# Substitutions in a minibinder against an Aerococcus DUF1492 protein

The target was a DUF1492 domain-containing protein from Aerococcus, possibly just one domain of it.

Target sequence: MFYIPPIDEEKTAKKADSILSDYDRLRRLSGYQGRLVANYRYTPEKHVKNAGNYSEDLIEIREEAKAKVLEIENAIDLVEPELGKILEKKYIKHFKNTDIYREYYYSESTFYRFLKKAQIQFAEAFKGGELLCFKNETDRITWN

Starting binder sequence: DIDEVRRALFYAMYRYASEEDREAIIKELKRISRLYKDGKITRAEYARAMRRILERLLRAAAS

Predicted structure:
């Protein structure tokens, strides 16, 4: 019924992987603990204390990093729950892939298929679909 | 297919919904997702709830 232009799933999954892999760096850069880290284990990252000169550029960088952390957490919340758990284990809790698929009793190929599906769902939910890659880039949806 | 419904819902939400309606839809999605995660609704009920949200959004967009 409702037509959606075909997406390039490989490129989309790669963009999602890149952003998700950056979560810890962005948390540390922002000084924000991250809700998903707090829920996993209370081991706060050492926050950069305000002990030196700050430039306006440094303040802006920290605020941008925090906004991105919040967008990552929001998008994970919107992924289908079982797939969202895979993202949390891989990118937040840093489980090895083999440990994850052993826990779920998946074959290796099944795990990677579900991981890709989770990454695509993350991309659908992240910042209004900013990470979606279309097979024909002229099909990119202009958000309202 | 639930994946298809879900993708359509996000696309339609971003294209047609006002910011206020988008926030309401996201809140409802999180609520039904929590119910499903907690075992309070089945996967079929989860899919139906998502489809109802999509249908409501598309009707509003068509008016």
């Amino acid at each position: 019924m409702f037509y959606i232009p075909p997406i390039d799933e490989e490129k989309t999954a790669k963009k999602a992987d890149s952003i998700l892999s950056d979560y810890d760096r962005l948390r540390r850069l922002s000084g924000y603990q991250g809700r998903l880290v707090a829920n996993y284990r209370y081991t706060p990252e050492k926050h950069v204390k305000n002990a030196g000169n700050y430039s306006e550029d440094l303040i802006e960088i920290r605020e941008e990093a925090k906004a991105k952390v919040l967008e990552i957490e929001n998008a994970i919340d919107l992924v289908e729950p079982e797939l969202g758990k895979i993202l949390e284990k891989k990118y937040i809790k840093h489980f090895k892939n083999t440990d994850i698929y052993r826990e779920y009793y998946y074959s290796e190929s099944t795990f990677y298929r579900f991981l890709k599906k989770a990454q695509i769902q993350f991309a659908e939910a992240f910042k209004g679909g900013e990470l979606l890659c279309f097979k024909n880039e002229t099909d990119r949806i202009t958000w309202n | 297919d639930i994946d298809e419904v879900r993708r359509a819902l996000f696309y339609a939400m971003y294209r047609y919904a006002s910011e206020e309606d988008r926030e309401a839809i996201i809140k409802e999605l999180k609520r039904i997702s929590r119910l499903y995660k907690d075992g309070k609704i089945t996967r079929a009920e989860y899919a139906r709830a998502m489809r109802r949200i999509l249908e409501r959004l598309l009707r509003a967009a068509a008016s």

All structures and changes in binding described here were predicted by computation, not measured.

## Arg15His

Arg15His was predicted to leave the binder holding the target less tightly, so the starting design was kept. Arg15, on the binder's first helix, had only grazed target Trp143 and Asn144, and histidine grazed just the tryptophan. Binder Tyr14 also lost its hydrogen bond to the backbone of target Glu124, so the cost may have been indirect.

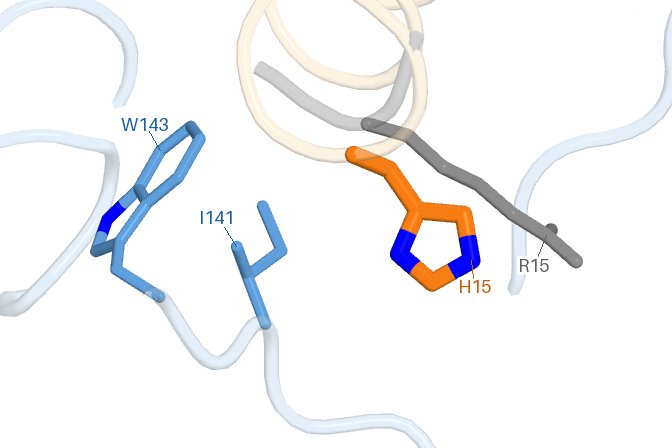
Arg15His beside target Ile141 and Trp143, with the old side chain gray, the new one orange and target residues blue, as in every close-up. Here and below, any dashes link polar atoms that lie close in one sampled model; only those that persist from model to model count as bonds in the text.

## Phe10Arg/Arg15Ser/Tyr16Phe

With Phe10Arg/Arg15Ser/Tyr16Phe, predicted affinity fell far below that of the starting design. Phe10, in the first helix, had rested against target Leu78, Glu124 and Ala125. Arginine stayed against Glu124 but traded the other packing for a hydrogen bond to the Leu78 backbone, while binder Arg6 lost its own bond there. Ser15 bonded to the backbone of target Trp143, and Phe16 made no lasting contact. Putting a charge on a largely nonpolar patch was a plausible cause, though it was not tested alone.

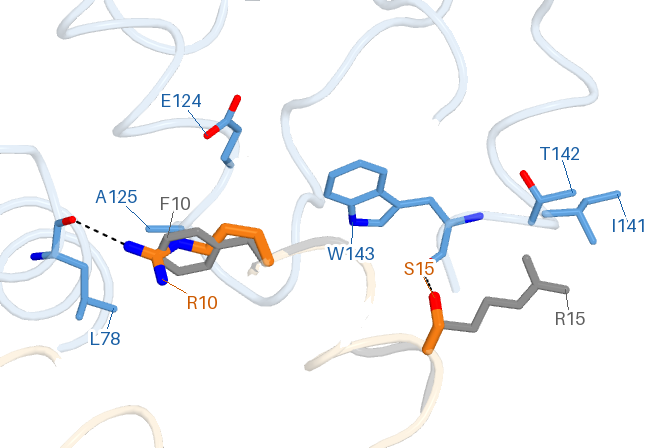
Phe10Arg and Arg15Ser near target Leu78, Glu124, Ala125 and Trp143.

## Tyr14Phe

Modelled binding after Tyr14Phe moved neither up nor down to any clear degree. Binder Tyr14 had hydrogen-bonded to the backbone of target Glu124 and Ala125 and lain against Gly128, Gly129 and Trp143. Phenylalanine, lacking the hydroxyl, lost the bonds and leaned only on target Ala125 and Gly128. The hydroxyl thus seemed dispensable, but tyrosine was retained.

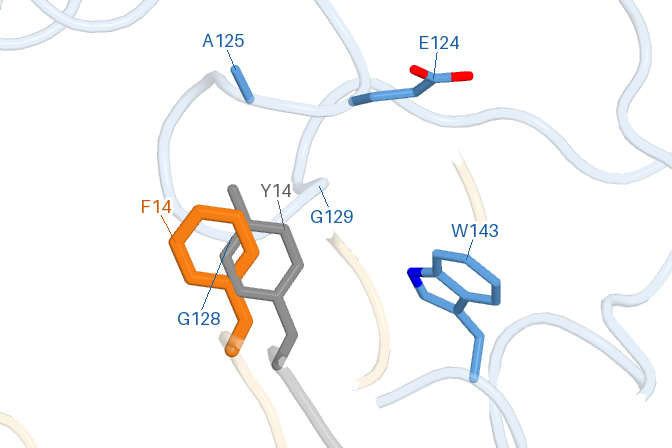
Tyr14Phe with target Glu124, Ala125, Gly128, Gly129 and Trp143.

## Arg6Lys

The Arg6Lys mutant was expected to bind far less strongly than the starting design. From the first helix, Arg6 had formed a salt bridge with target Glu124, hydrogen-bonded to the Leu78 backbone and pressed against Gln121. The lysine mutant could not be placed reliably on the target. Charge alone was apparently insufficient: arginine's longer reach and flat guanidinium group can serve several partners in a way that lysine's amine cannot easily copy.

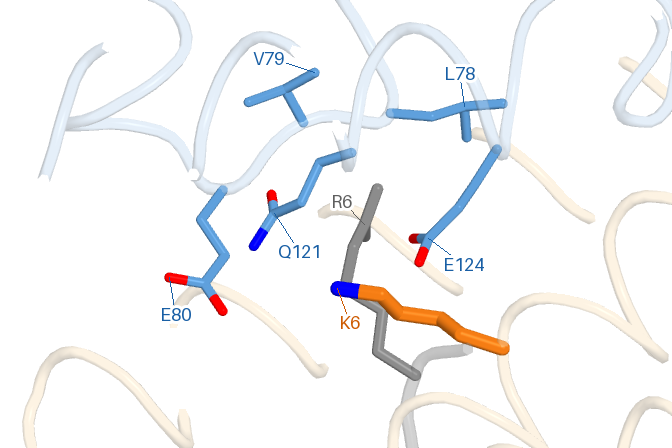
Arg6Lys among target Leu78, Val79, Glu80, Gln121 and Glu124.

## Arg6Glu

Arg6Glu was predicted to leave the binder gripping the target much less tightly, and its position on the target was again uncertain. Glutamate could not donate arginine's hydrogen bond to the backbone of target Leu78, and would bring a negative charge near target Glu80 and Glu124. Since lysine had also fared badly, repulsion was unlikely to be the whole explanation. Arg6 stayed.

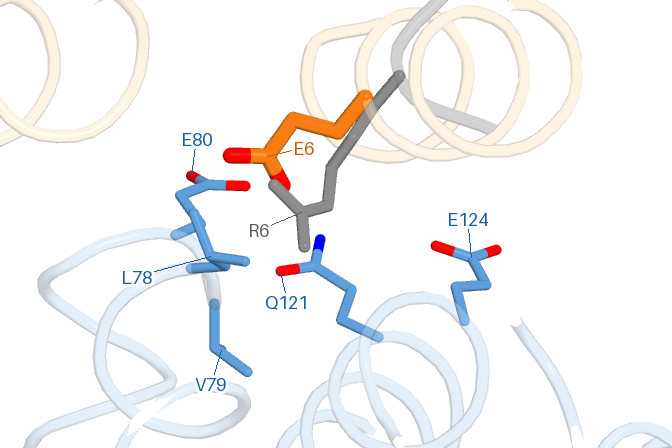
Arg6Glu laid onto the earlier design's pose, near target Leu78, Glu80, Gln121 and Glu124.

## Arg15Asn

For Arg15Asn, predicted affinity was neither clearly raised nor lowered relative to the starting design. Like arginine, asparagine brushed target Trp143 and Asn144, and it also skimmed Thr142. Binder Arg7 lost its salt bridge to target Glu9. A positive charge at position 15 appeared unnecessary here, though the substitution was not adopted.

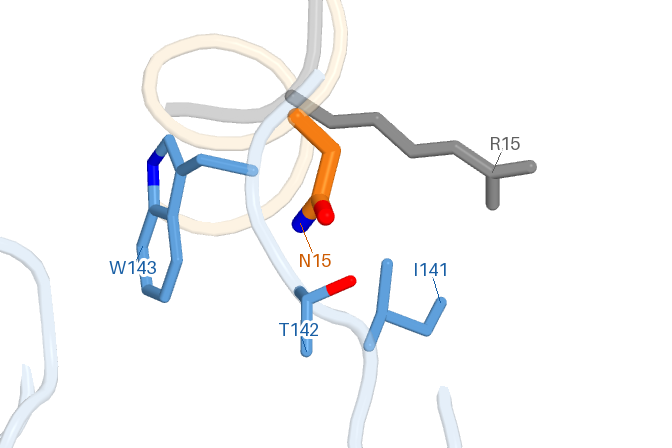
Arg15Asn beside target Ile141, Thr142 and Trp143.

## Arg15Met/Arg22Ala/Tyr36Phe

In the model, Arg15Met/Arg22Ala/Tyr36Phe left binding about level, and the starting design remained the best so far. Met15 only grazed target Trp143, and Ala22 gave up arginine's faint contact with target Asn144. Tyr36, on the second helix, had lain against target Pro81 and Glu82 and hydrogen-bonded to the latter, whereas phenylalanine merely brushed Glu80. Those tyrosine contacts seemed expendable, unless the other substitutions offset their loss.

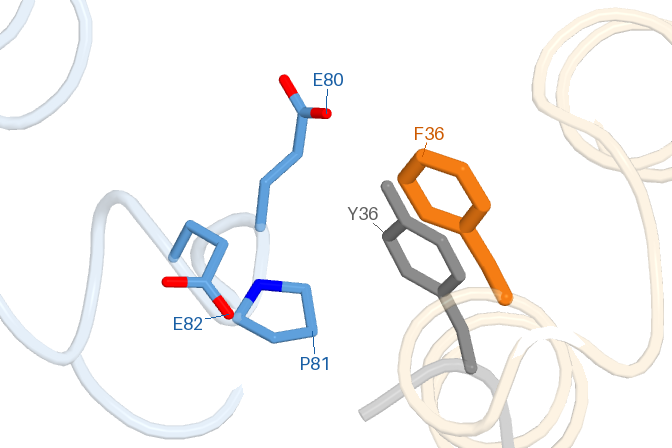
Tyr36Phe beside target Glu80, Pro81 and Glu82.

## Asp3Gln/Leu35Ala

The Asp3Gln/Leu35Ala mutant was predicted to bind more strongly, and it became the best design so far. Asp3, near the start of the first helix, had formed a salt bridge with target Lys117 but sat close to the like-charged target Glu80. Neutral glutamine simply rested against Lys117. Binder position 35, on the second helix, had no persistent target contact before or after. Relief of repulsion was one possible explanation, but either substitution could have been responsible.

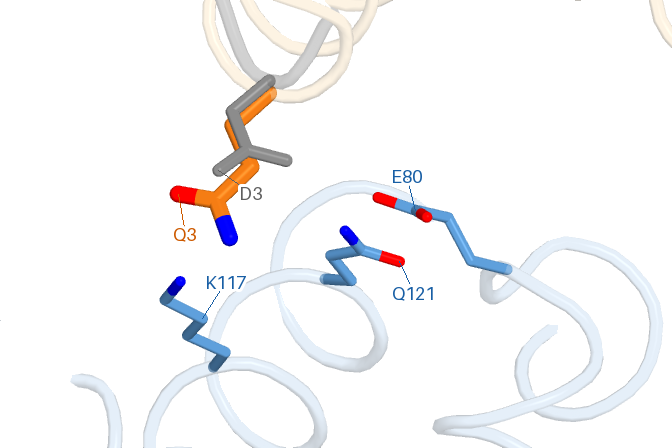
Asp3Gln with target Glu80, Lys117 and Gln121.

## Gln3Glu

Gln3Glu was expected to leave the binder attached about as tightly as the best design so far, and Gln3 was kept. Glutamate still lay against target Lys117, and restored both the salt bridge to it and the like-charge approach to target Glu80. Attraction and repulsion may have cancelled. This weakened the idea that removing a negative charge explained the previous gain.

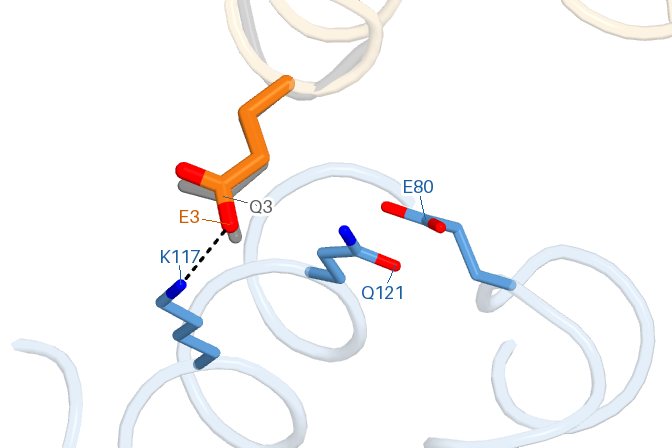
Gln3Glu with target Glu80, Lys117 and Gln121.

## Tyr11Ser

Tyr11Ser raised the predicted affinity above that of the best design so far and was carried forward. Tyr11, in the first helix, had lain against target Phe2, Pro5 and Ile141. Serine touched target Phe2 and Trp143 and hydrogen-bonded to the Trp143 backbone. Binder Arg7 and Phe10 now reached that tryptophan too, and binder Tyr14 gained a bond to the backbone of target Ala125. The bulky, rigid tyrosine ring may have hindered a close fit.

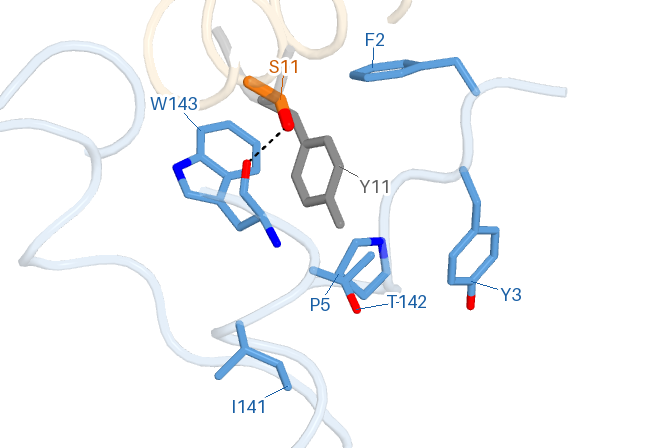
Tyr11Ser among target Phe2, Pro5, Ile141 and Trp143.

## Ser11Met

After Ser11Met, computed binding showed no clear move in either direction, so serine stayed. Methionine gave up the backbone hydrogen bond but spread across target Phe2, Ile4, Ile7, Phe134 and Trp143, while binder Arg7 and Phe10 lost touch with that tryptophan. Flexible nonpolar packing apparently made up for the lost contacts, suggesting that position 11 did not have to be small.

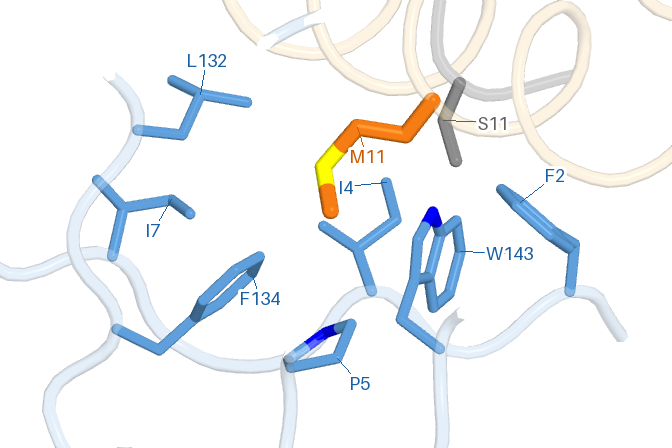
Ser11Met among target Phe2, Ile4, Ile7, Phe134 and Trp143.

## Gln3Met/Phe10Ala/Tyr46Leu

The Gln3Met/Phe10Ala/Tyr46Leu mutant was predicted to bind far more weakly than the best design so far and was dropped. No dependable arrangement of the complex emerged. Previously, Gln3 had touched target Lys117, Phe10 had covered target Leu78, Ala125 and Trp143, and Tyr46, on the third helix, had rested on target Pro81. Alanine could not fill the space of a phenyl ring, making position 10 a likely contributor, although the other substitutions may also have mattered.

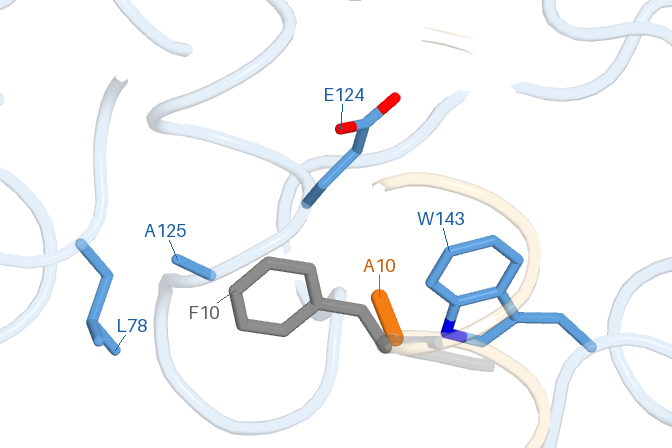
Phe10Ala laid onto the earlier design's pose, with target Leu78, Glu124, Ala125 and Trp143.

## Arg7Met/Ala12Ile/Leu58Phe

Arg7Met/Ala12Ile/Leu58Phe was predicted to loosen the binder's hold relative to the best design so far, and was not kept. Met7 preserved arginine's packing against target Ile4, Ile7, Glu124 and Trp143 and added Leu132, but could not form its salt bridges to Glu9 and Glu124. Ile12 lost alanine's contact with target Phe2, which Phe58, on the third helix, touched as leucine had. The binder also shifted on the target. The missing salt bridges offered one explanation, and the larger side chains at positions 12 and 58 another.

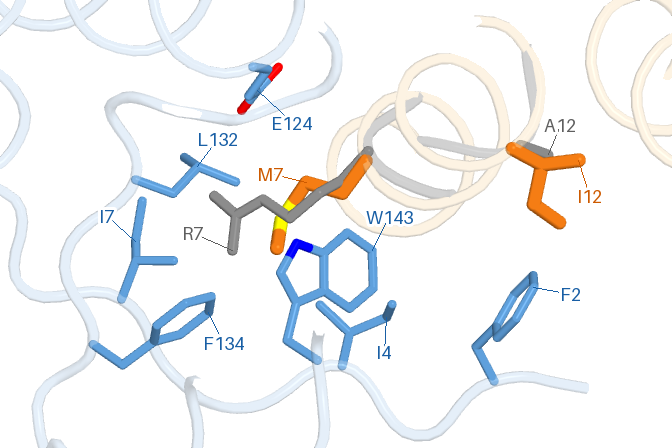
Arg7Met and Ala12Ile, with the old binder laid onto the new pose, near target Phe2, Ile4, Ile7, Glu124 and Trp143.

## Arg15Gln

With Arg15Gln, expected affinity dropped below that of the best design so far, so arginine remained. In this Ser11 background, binder Arg15 had been more engaged than at the start, lying against target Phe2 and Asn144 and hydrogen-bonding to the backbone of Thr142 and Trp143. The shorter glutamine bonded instead to the backbone of target Tyr3. The value of position 15 may therefore have depended on its neighbours, since asparagine had been tolerated alongside binder Tyr11.

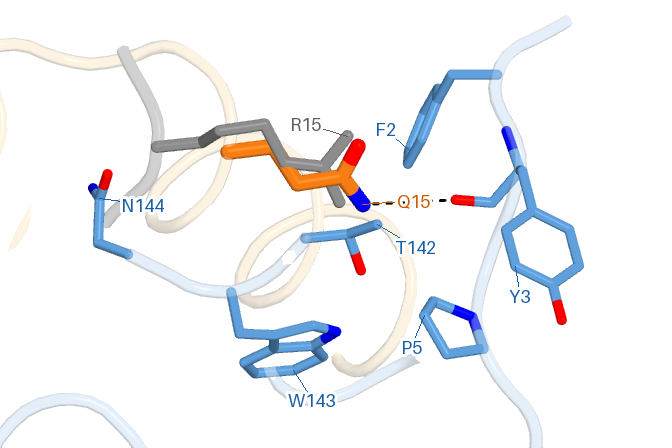
Arg15Gln near target Phe2, Tyr3, Thr142, Trp143 and Asn144.

## Arg7Gln/Ser11Arg

Modelled binding moved downward after Arg7Gln/Ser11Arg, leaving the best design so far unchanged. Gln7 hydrogen-bonded to target Glu124 but lacked arginine's salt bridges and its packing against target Ile7 and Trp143. Arg11 lay along target Phe2, Ile4 and Trp143 and bonded to the backbone of Tyr3 and Thr142, while binder Arg15 lost contacts nearby. Both mutants lacking Arg7 had now fared worse in prediction, which suggested, without isolating it, a role for its charge.

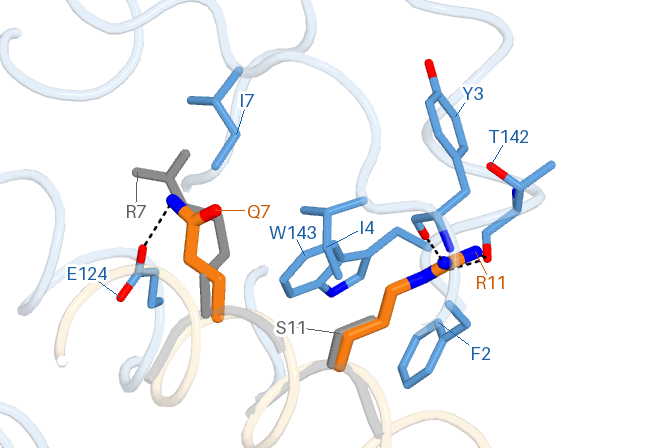
Arg7Gln and Ser11Arg among target Phe2, Tyr3, Ile4, Glu124, Thr142 and Trp143.

## Gln3Ser/Ser11Met/Ser33Asn

The Gln3Ser/Ser11Met/Ser33Asn mutant was predicted to bind more strongly and replaced the best design so far. Ser3 only skimmed target Glu80, Lys117 and Gln121, while Met11 nestled against target Ile4, Ile7 and Trp143. On the second helix, Ser33 had hardly reached the target, but Asn33 hydrogen-bonded to the backbone of target Asp77, Leu78 and Val79 and rested on Pro81. Its longer amide side chain suited this exposed backbone. Because Ser11Met alone had changed little, Asn33 was a plausible source of the gain, though no mutant separated it from the others.

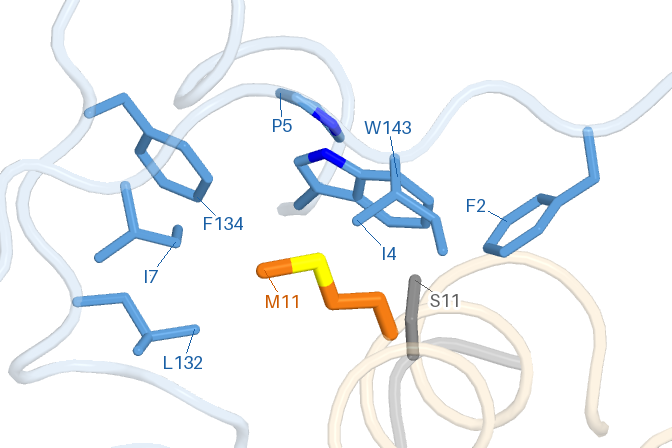
Ser11Met with target Ile4, Ile7 and Trp143.

## Ser3Glu/Tyr14Trp

Ser3Glu/Tyr14Trp was expected to leave the binder holding on about as tightly as the best design so far, and was not adopted. Glu3 formed a salt bridge with target Lys117. Trp14, like tyrosine, hydrogen-bonded to the backbone of target Glu124 and lay on Gly128, but touched Ala125 in place of Gly129. Both positions again appeared tolerant.

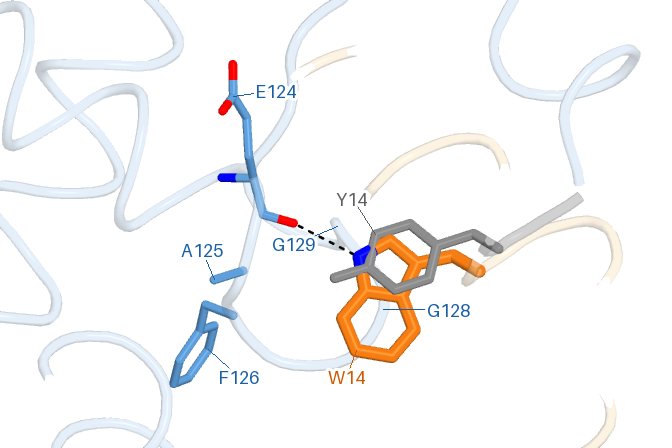
Tyr14Trp beside target Glu124, Ala125, Gly128 and Gly129.

## The final design

The best design overall carried Asp3Ser/Tyr11Met/Ser33Asn/Leu35Ala. It was predicted to bind far better than the starting design, with a confidently modelled interface.

Final binder sequence: DISEVRRALFMAMYRYASEEDREAIIKELKRINRAYKDGKITRAEYARAMRRILERLLRAAAS

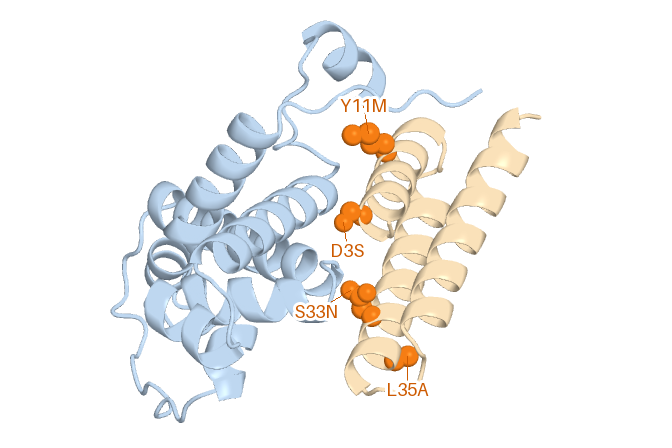
The final complex, with the target pale blue, the binder pale orange and the side chains that differ from the start shown as orange spheres.

## What this target wanted from a binder

The predictions favored an interface carried by the binder's first helix. The clearest preference was for arginine at position 6, reaching the backbone of target Leu78 and the region around Gln121. Although tested only in combinations, arginine also appeared preferable at position 7, pairing with target Glu9 and Glu124, as did phenylalanine at position 10, covering target Leu78 and Ala125.

At position 11, serine or flexible methionine suited the surface around target Trp143 better than tyrosine. Position 14 accepted each aromatic ring tried beside target Gly128, position 3 showed no clear charge preference, and arginine was the safest choice at position 15. On the second helix, the favored design placed asparagine at position 33 against the backbone of target Asp77 to Val79.

The predictions argued against lysine or glutamate at position 6, histidine or glutamine at position 15 and, more tentatively, removing the charge at position 7 or the ring at position 10.